Designing a minibinder against a cupin domain

The surface that the binder covers on this cupin type-2 domain-containing protein from Actinomycetes is made of strands and proline-rich loops, with tryptophans lying among charged side chains. The binder is a helical protein of 65 residues. None of these designs has been made or tested, and all structures and binding effects are computed.

Target: MVAESSEHVDYVRADAQPPRLWRHEDLAQEYPGQRGRWIIPPDPRGWSGILLAEWELTKAGWEDVHPQDETNYVLDGELHVETGGSTVIARKGDSVQVVAGQIGRYWAPRYARMLTVQGPNPTGIEAPPGTHWDIETDGS

Starting binder: MILSKKEQVLDYVAVKVEKNKNGDNTAFLKSSKFQMLLKEQPDLAKLSPEELIKLALEFAAKRKQ

Predicted starting complex, target first:
């Protein structure tokens, strides 16, 4: 039905939605050398789109595994990312993705600050706790 | 509408507690995503799990009214 299909666009909303604004807030201390904040937080019911957070590492590392993809855009510094047996170094302006269900190891021997985008996770499956570590450079 | 940061913590707890009716709430309370959310709210982070759950369920009940 040509007229029907040309008059209807499935993804166009019938209702108006205002812009959704999340204000800047300071990062919170999570571990020594690791700070973060949720911008678009996880929905405990699940999310079909994305969540968004800012986080940073200073002479520290983090390891976890998620049921959703995690993509990190580097805002400043140098982020080392190991997944699937390979390691890359991402710098300001780079993005790196760890795919759903694969362990990601992230570390900054000096400093890195990232914007992380994660999703989808439509049922809200909880990931197990991650692991933090410090990077010792003092005496070396 | 967008919940405040404190309301986001309370909503998270209430949803998980209700979803987890007969289960142990310790797992989600320790999860990385929830802990990061909770640590942004020092006044809530100092509460015991029992106090936090009570407050969250009261919040959820008010929202239904």
């Amino acid at each position: 039905m040509v007229a029907e299909s040309s008059e209807h666009v499935d993804y166009v909303r019938a209702d108006a939605q205002p812009p959704r604004l999340w204000r800047h807030e300071d990062l919170a201390q999570e571990y020594p050398g690791q700070r973060g904040r949720w911008i678009i937080p996880p929905d405990p019911r699940g999310w079909s789109g994305i969540l968004l957070a800012e986080w940073e590492l200073t002479k520290a590392g983090w390891e976890d595994v998620h049921p959703q993809d995690e993509t990190n855009y580097v805002l400043d510094g140098e982020l080392h990312v190991e997944t699937g047996g390979s390691t890359v170094i991402a710098r300001k302006g780079d993005s790196v993705q760890v795919v759903a269900g694969q362990i990601g190891r992230y570390w900054a021997p000096r400093y890195a600050r990232m914007l992380t985008v994660q999703g989808p996770n439509p049922t809200g499956i909880e990931a197990p706790p991650g692991t933090h570590w410090d990077i010792e450079t003092d005496g070396s | 509408m967008i919940l405040s940061k404190k309301e986001q913590v309370l909503d998270y707890v209430a949803v998980k507690v209700e979803k987890n009716k007969n289960g142990d709430n310790t797992a989600f309370l320790k999860s990385s995503k929830f802990q990061m959310l909770l640590k942004e709210q020092p006044d809530l982070a100092k509460l015991s799990p029992e106090e936090l759950i009570k407050l969250a369920l009261e919040f959820a009940a008010k929202r239904k009214q």

Each mutant is built from and compared with the parent sequence, the best design so far. Substitutions are always in the binder.

1. What does K30D/L37I do? Loop residue K30 grazes target P129, while L37 in helix 2 rests on target W38. Result: Predicted binding is much weaker, and the parent sequence stays. The model cannot place the mutant reliably. Either the charge reversal or isoleucine's branching near the backbone could be responsible.

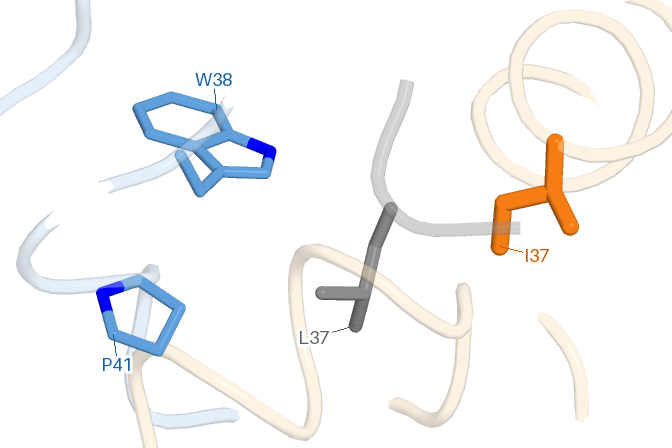
L37I overlaid on the parent's pose near target W38 and P41, with the old side chain gray, the new one orange and the target blue. Dashes in these pictures mark polar contacts in a single prediction; the discussion ignores those that don't recur across predictions.

2. How does S32M/M36Q fare? Loop residue S32 hydrogen-bonds to the target's G130 backbone; M36 in helix 2 lies against target E30, G36, R37 and W38. Result: By the model, the mutant is far less likely to bind and is dropped. No dependable structure emerges. Methionine lacks serine's hydroxyl, and glutamine may be too polar for the patch under M36.

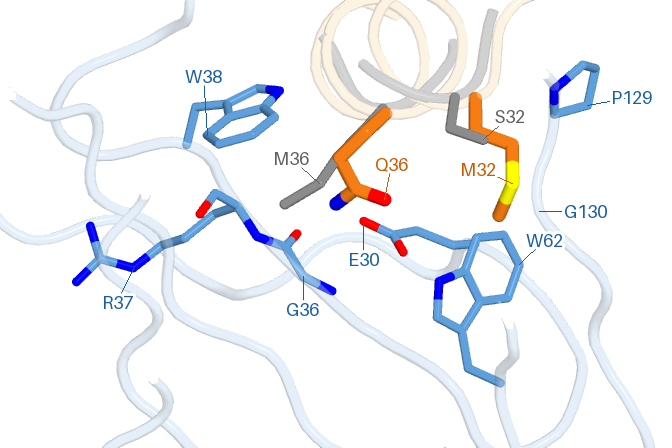
S32M/M36Q overlaid on the parent's pose near target E30, W38, W62 and G130.

3. Can helix 2 take two aromatics, M36Y/E40W? Beside M36's packing site, E40 hydrogen-bonds to the target's W38 backbone. Result: The pair is expected to hurt badly and is discarded. The arrangement is uncertain, but bulky rings may crowd the target strand.

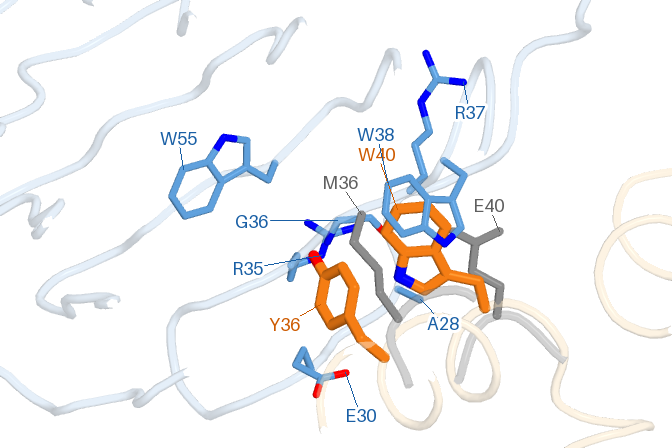
M36Y/E40W near target E30, R37 and W38.

4. What follows from F28W/K39Q? Loop residue F28 leans on target E126, and K39 in helix 2 hydrogen-bonds to the target's E30 backbone. Result: Modelled binding weakens sharply, so neither is kept. Without a trustworthy complex, the larger ring and the lost charge cannot be told apart as causes.

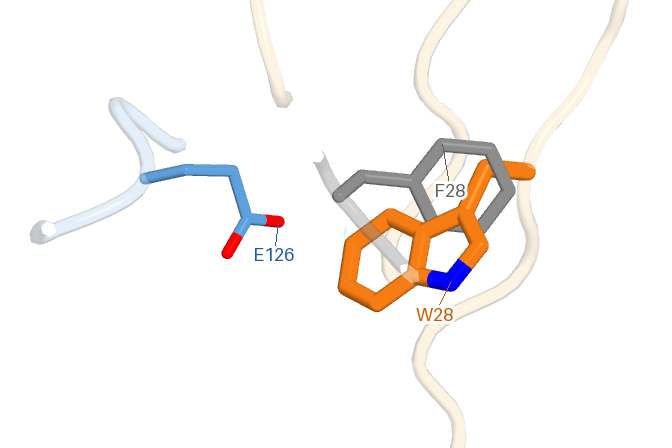
F28W overlaid on the parent's pose beside target E126.

5. What about I2L/D11Y? I2, near the chain's start, brushes target L21; D11 in helix 1 forms a salt bridge with target R45. Result: This mutant is much less likely to bind, by the model, and is rejected. Its position is unresolved. Tyrosine cannot form the salt bridge, plausibly the greater loss.

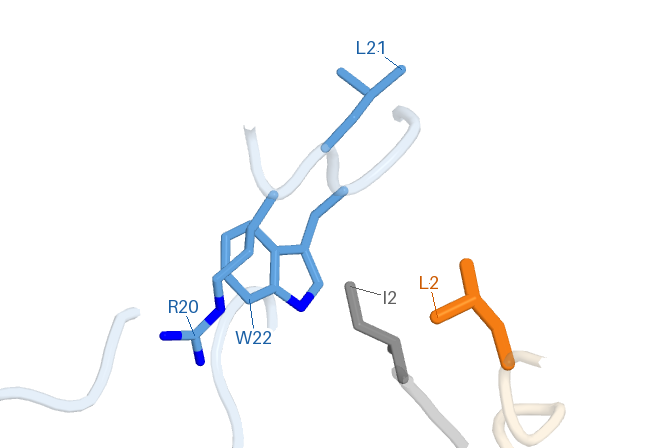
I2L overlaid on the parent's pose near target R20, L21 and W22.

6. How do two tryptophans, D11W/S32W, perform? D11 pairs with target R45, and S32 with the target's G130 backbone. Result: A large loss of binding is predicted, and the parent sequence stands. No reliable fit is found. Both substitutions replace a small polar partner with a bulky ring, which may not fit.

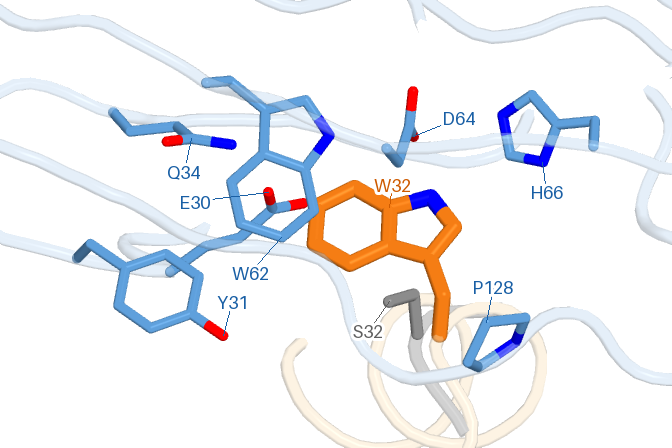
S32W overlaid on the parent's pose near target W62, H66 and P128.

7. Does M36E/R63K change the picture? M36 covers target E30 and G36 through W38, while R63 in helix 4 sits near the like-charged target R45. Result: The substitutions are expected to hurt greatly and are set aside. The model settles on no clear complex. Lysine preserves the charge at 63, so suspicion falls on burying an acid near target E30.

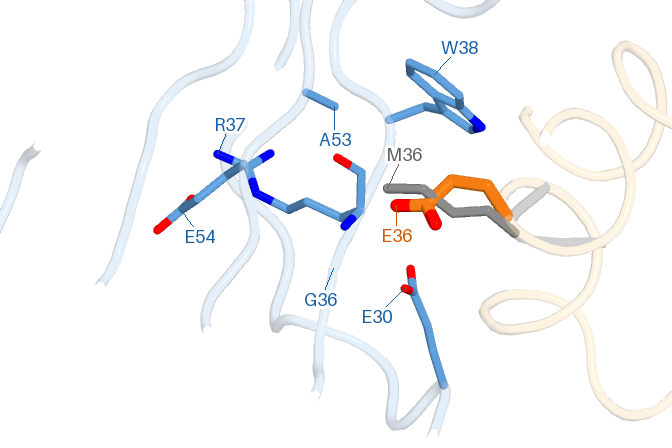
M36E overlaid on the parent's pose near target E30, R37 and W38.

8. What happens with S31R/L37Y? Loop residue S31 touches and hydrogen-bonds to target E126, and L37 contacts target W38. Result: Predicted binding falls steeply; both are abandoned. The docking is uncertain. Arginine might be too long for serine's place, or tyrosine's hydroxyl poorly accommodated.

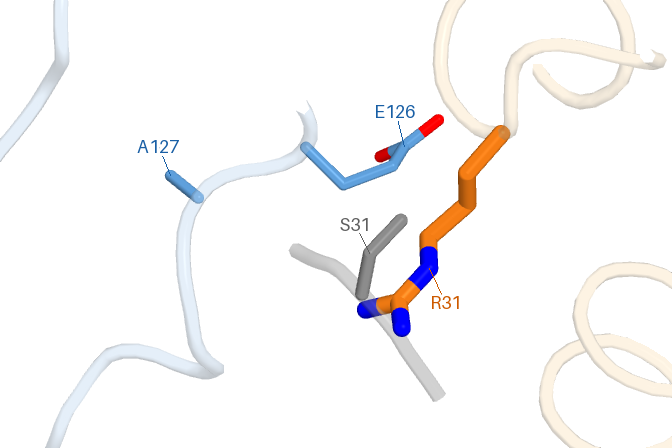
S31R overlaid on the parent's pose near target E126 and A127.

9. Where does V15E/E40S lead? V15 in helix 1 sits against target P44 and R45; E40 bonds to the target's W38 backbone. Result: The model makes binding far less likely, leaving the parent sequence in place. It offers no firm structure. A charge may suit the proline contact poorly, and serine may fall short of the backbone.

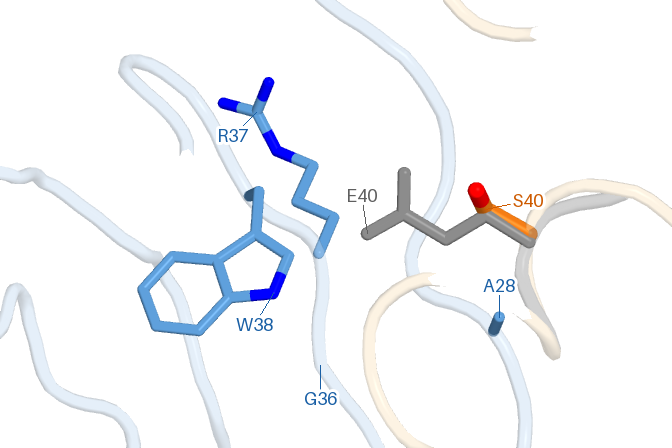
E40S overlaid on the parent's pose near target R37 and W38.

10. What is the effect of K5I/Y12R in helix 1? K5 touches target E25 and hydrogen-bonds to the target's W38 backbone. Y12 lies on target P42, P44 and E126, hydrogen-bonding to the last. Result: Much weaker binding is predicted, and the mutant is dropped. It has no credible placement. Losing either lysine's amine or the ring against the prolines could explain this.

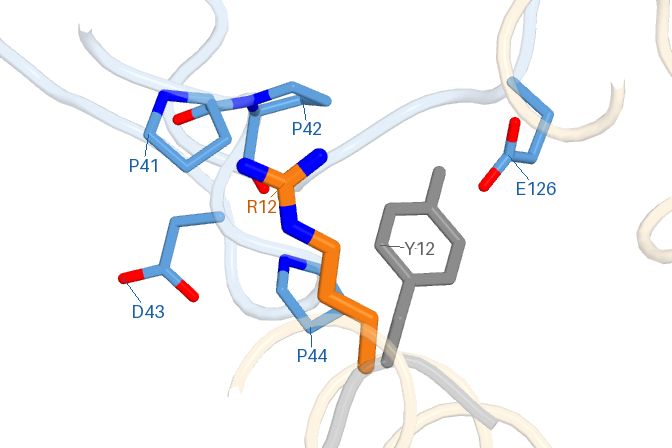
Y12R overlaid on the parent's pose near target P42, P44 and E126.

11. How does D11E/K16I compare? D11 pairs with target R45. K16 in helix 1 touches target P44, hydrogen-bonds to the target's G124 backbone and forms a salt bridge with target E126. Result: This pair is expected to hurt severely and is not kept. The geometry is unreliable. Glutamate retains the charge at 11, so losing lysine's polar bonds seems the likelier cause.

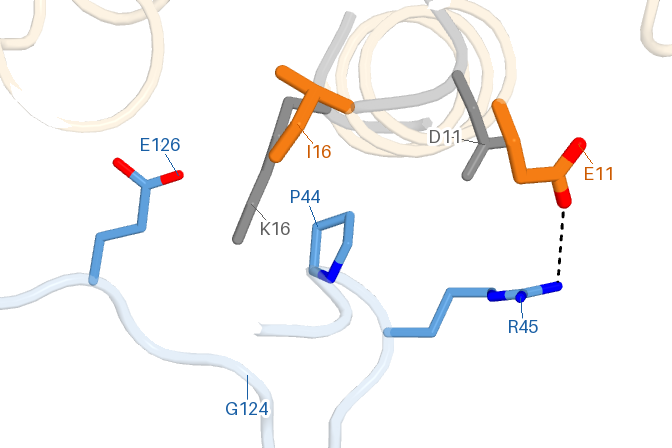
D11E/K16I near target P44, R45, G124 and E126.

12. What does L37F/K39A do in helix 2? L37 rests on target W38, and K39 bonds to the target's E30 backbone. Result: Predicted binding is much stronger, and this becomes the parent sequence. F37 reaches target P41 and P42 as well as W38, while A39 nestles against target E30. Binder K19 gains a hydrogen bond to the target's P44 backbone, and binder S32 loses its bond to target G130. A flat, nonpolar ring probably fills the tryptophan-proline patch better, although alanine may share the credit.

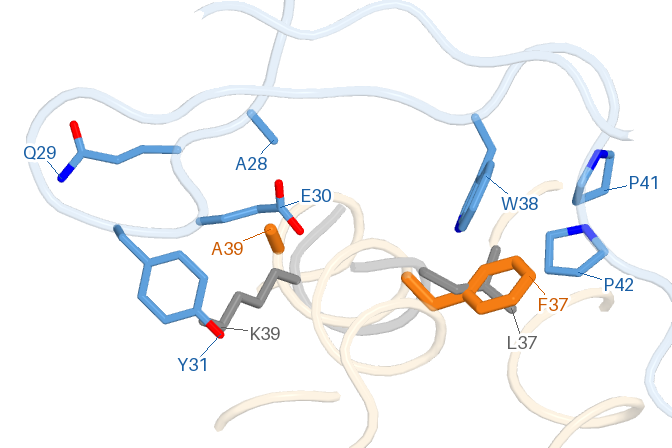
L37F/K39A near target E30, W38, P41 and P42.

13. What comes of Y12W/K16Y? Both old residues touch target P44 and bond to target E126; K16 also bonds to the target's G124 backbone. Result: By the model, binding is much less likely, so the parent sequence remains. No convincing complex forms. The larger rings may crowd each other, and tyrosine cannot supply the salt bridge.

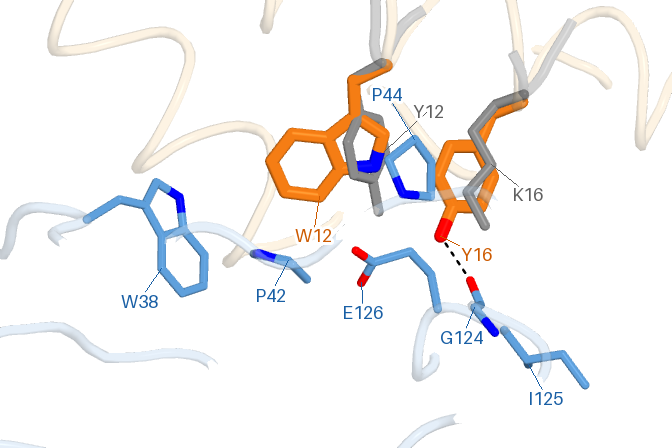
Y12W/K16Y near target P44, G124 and E126.

14. How does V15A/F37L fare? V15 contacts target P44 and R45, and F37 spans target W38, P41 and P42. Result: Computed binding drops a long way, and both are discarded. The pose is in doubt. Each substitution removes nonpolar surface, which fits a role for F37 without isolating it.

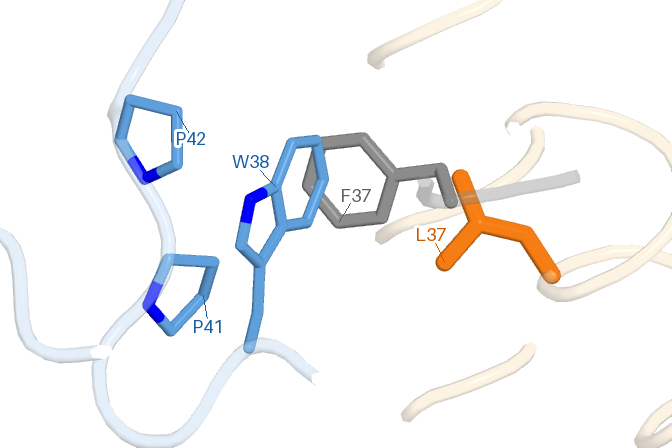
F37L near target W38, P41 and P42.

15. What about N20Y/K33H? N20 in helix 1 has no lasting target contact. Loop residue K33 lies against target W38, P42, W47 and L51, hydrogen-bonding to target Q118 and, through its backbone, to W38. Result: The pair is expected to help and gives the new parent sequence. H33 instead touches target P67, E126 and A127 and hydrogen-bonds to Q68; Y20 only skims target E126. Binder S32 leaves target W62 and forms a backbone hydrogen bond with target P128, while binder K19 trades the target's P44 backbone for that of G124. The compact, polar ring may seat the loop better, though Y20 could contribute.

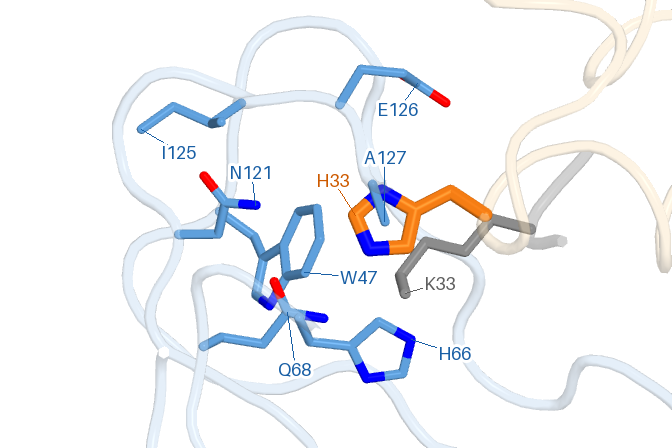
K33H near target H66, Q68, E126 and A127.

16. Does E40S/D43E matter? E40 touches target R37 and bonds to the target's W38 backbone; D43 in helix 3 has no persistent contact. Result: Predicted binding is about the same, and the parent sequence is retained. S40 just reaches target A28, and E43 stays clear. Binder K5 and K19 lose hydrogen bonds to the target's backbone while binder K16 and Y20 gain them, perhaps in compensation. This points toward V15E as the problem in mutant 9, although that had a different parent.

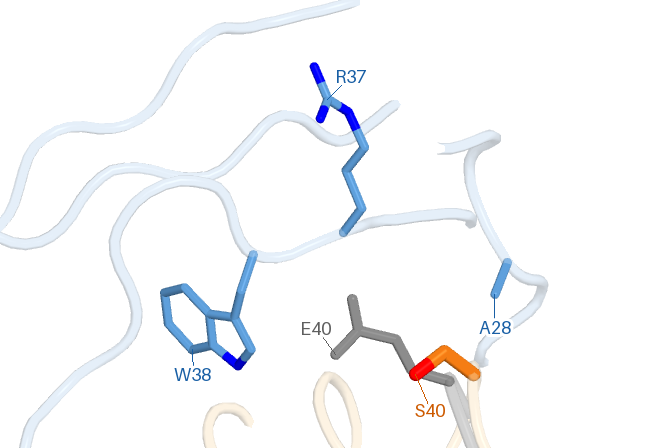
E40S near target A28, R37 and W38.

17. What does K16I/S31E do? K16 forms a salt bridge with target E126 and bonds to the target's G124 backbone; S31 hydrogen-bonds to the same E126. Result: The model predicts far weaker binding, and neither is kept. I16 touches target P44 and E126 without polar bonds. E31 bonds to the target's A127 backbone but sits against the like-charged E126. Binder Y12 also loses its bond to that glutamate, and new bonds to it from binder K19 and Y20 apparently cannot compensate.

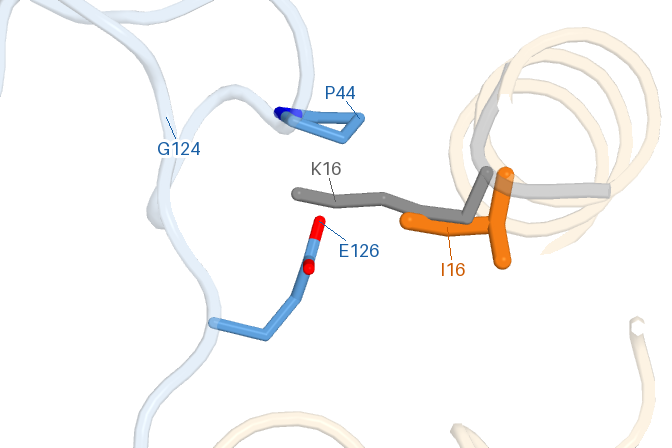
K16I near target P44, G124 and E126.

The best design is mutant 15, which carries N20Y/K33H/L37F/K39A. Its interface is modelled with confidence, and its predicted binding is much stronger than the starting binder's.

Final binder: MILSKKEQVLDYVAVKVEKYKNGDNTAFLKSSHFQMFLAEQPDLAKLSPEELIKLALEFAAKRKQ

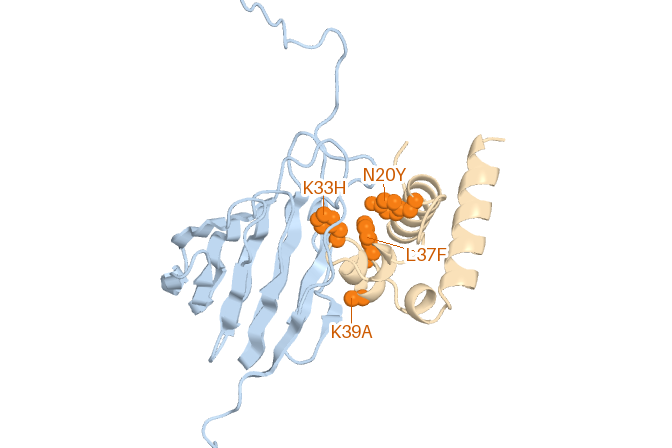
The final complex, with the target pale blue, the binder pale orange and side chains that differ from the start as orange spheres.

The predictions favor nonpolar packing at the heart of this interface: binder F37 on target W38, P41 and P42, binder M36 on the neighboring strands, and binder V15 on target P44. Around target E126 they favor hydrogen-bond donors and positive charge, supplied by binder Y12, K16 and S31. Binder D11 provides an acid for target R45, binder H33 a polar ring for target Q68, and binder position 39 can be small. Position 40 appears to tolerate serine.

The predictions argue against replacing binder K16 or M36, adding bulk at position 32, or placing an acid beside target E126. Because every mutant changes two residues, these single-position preferences remain inferences.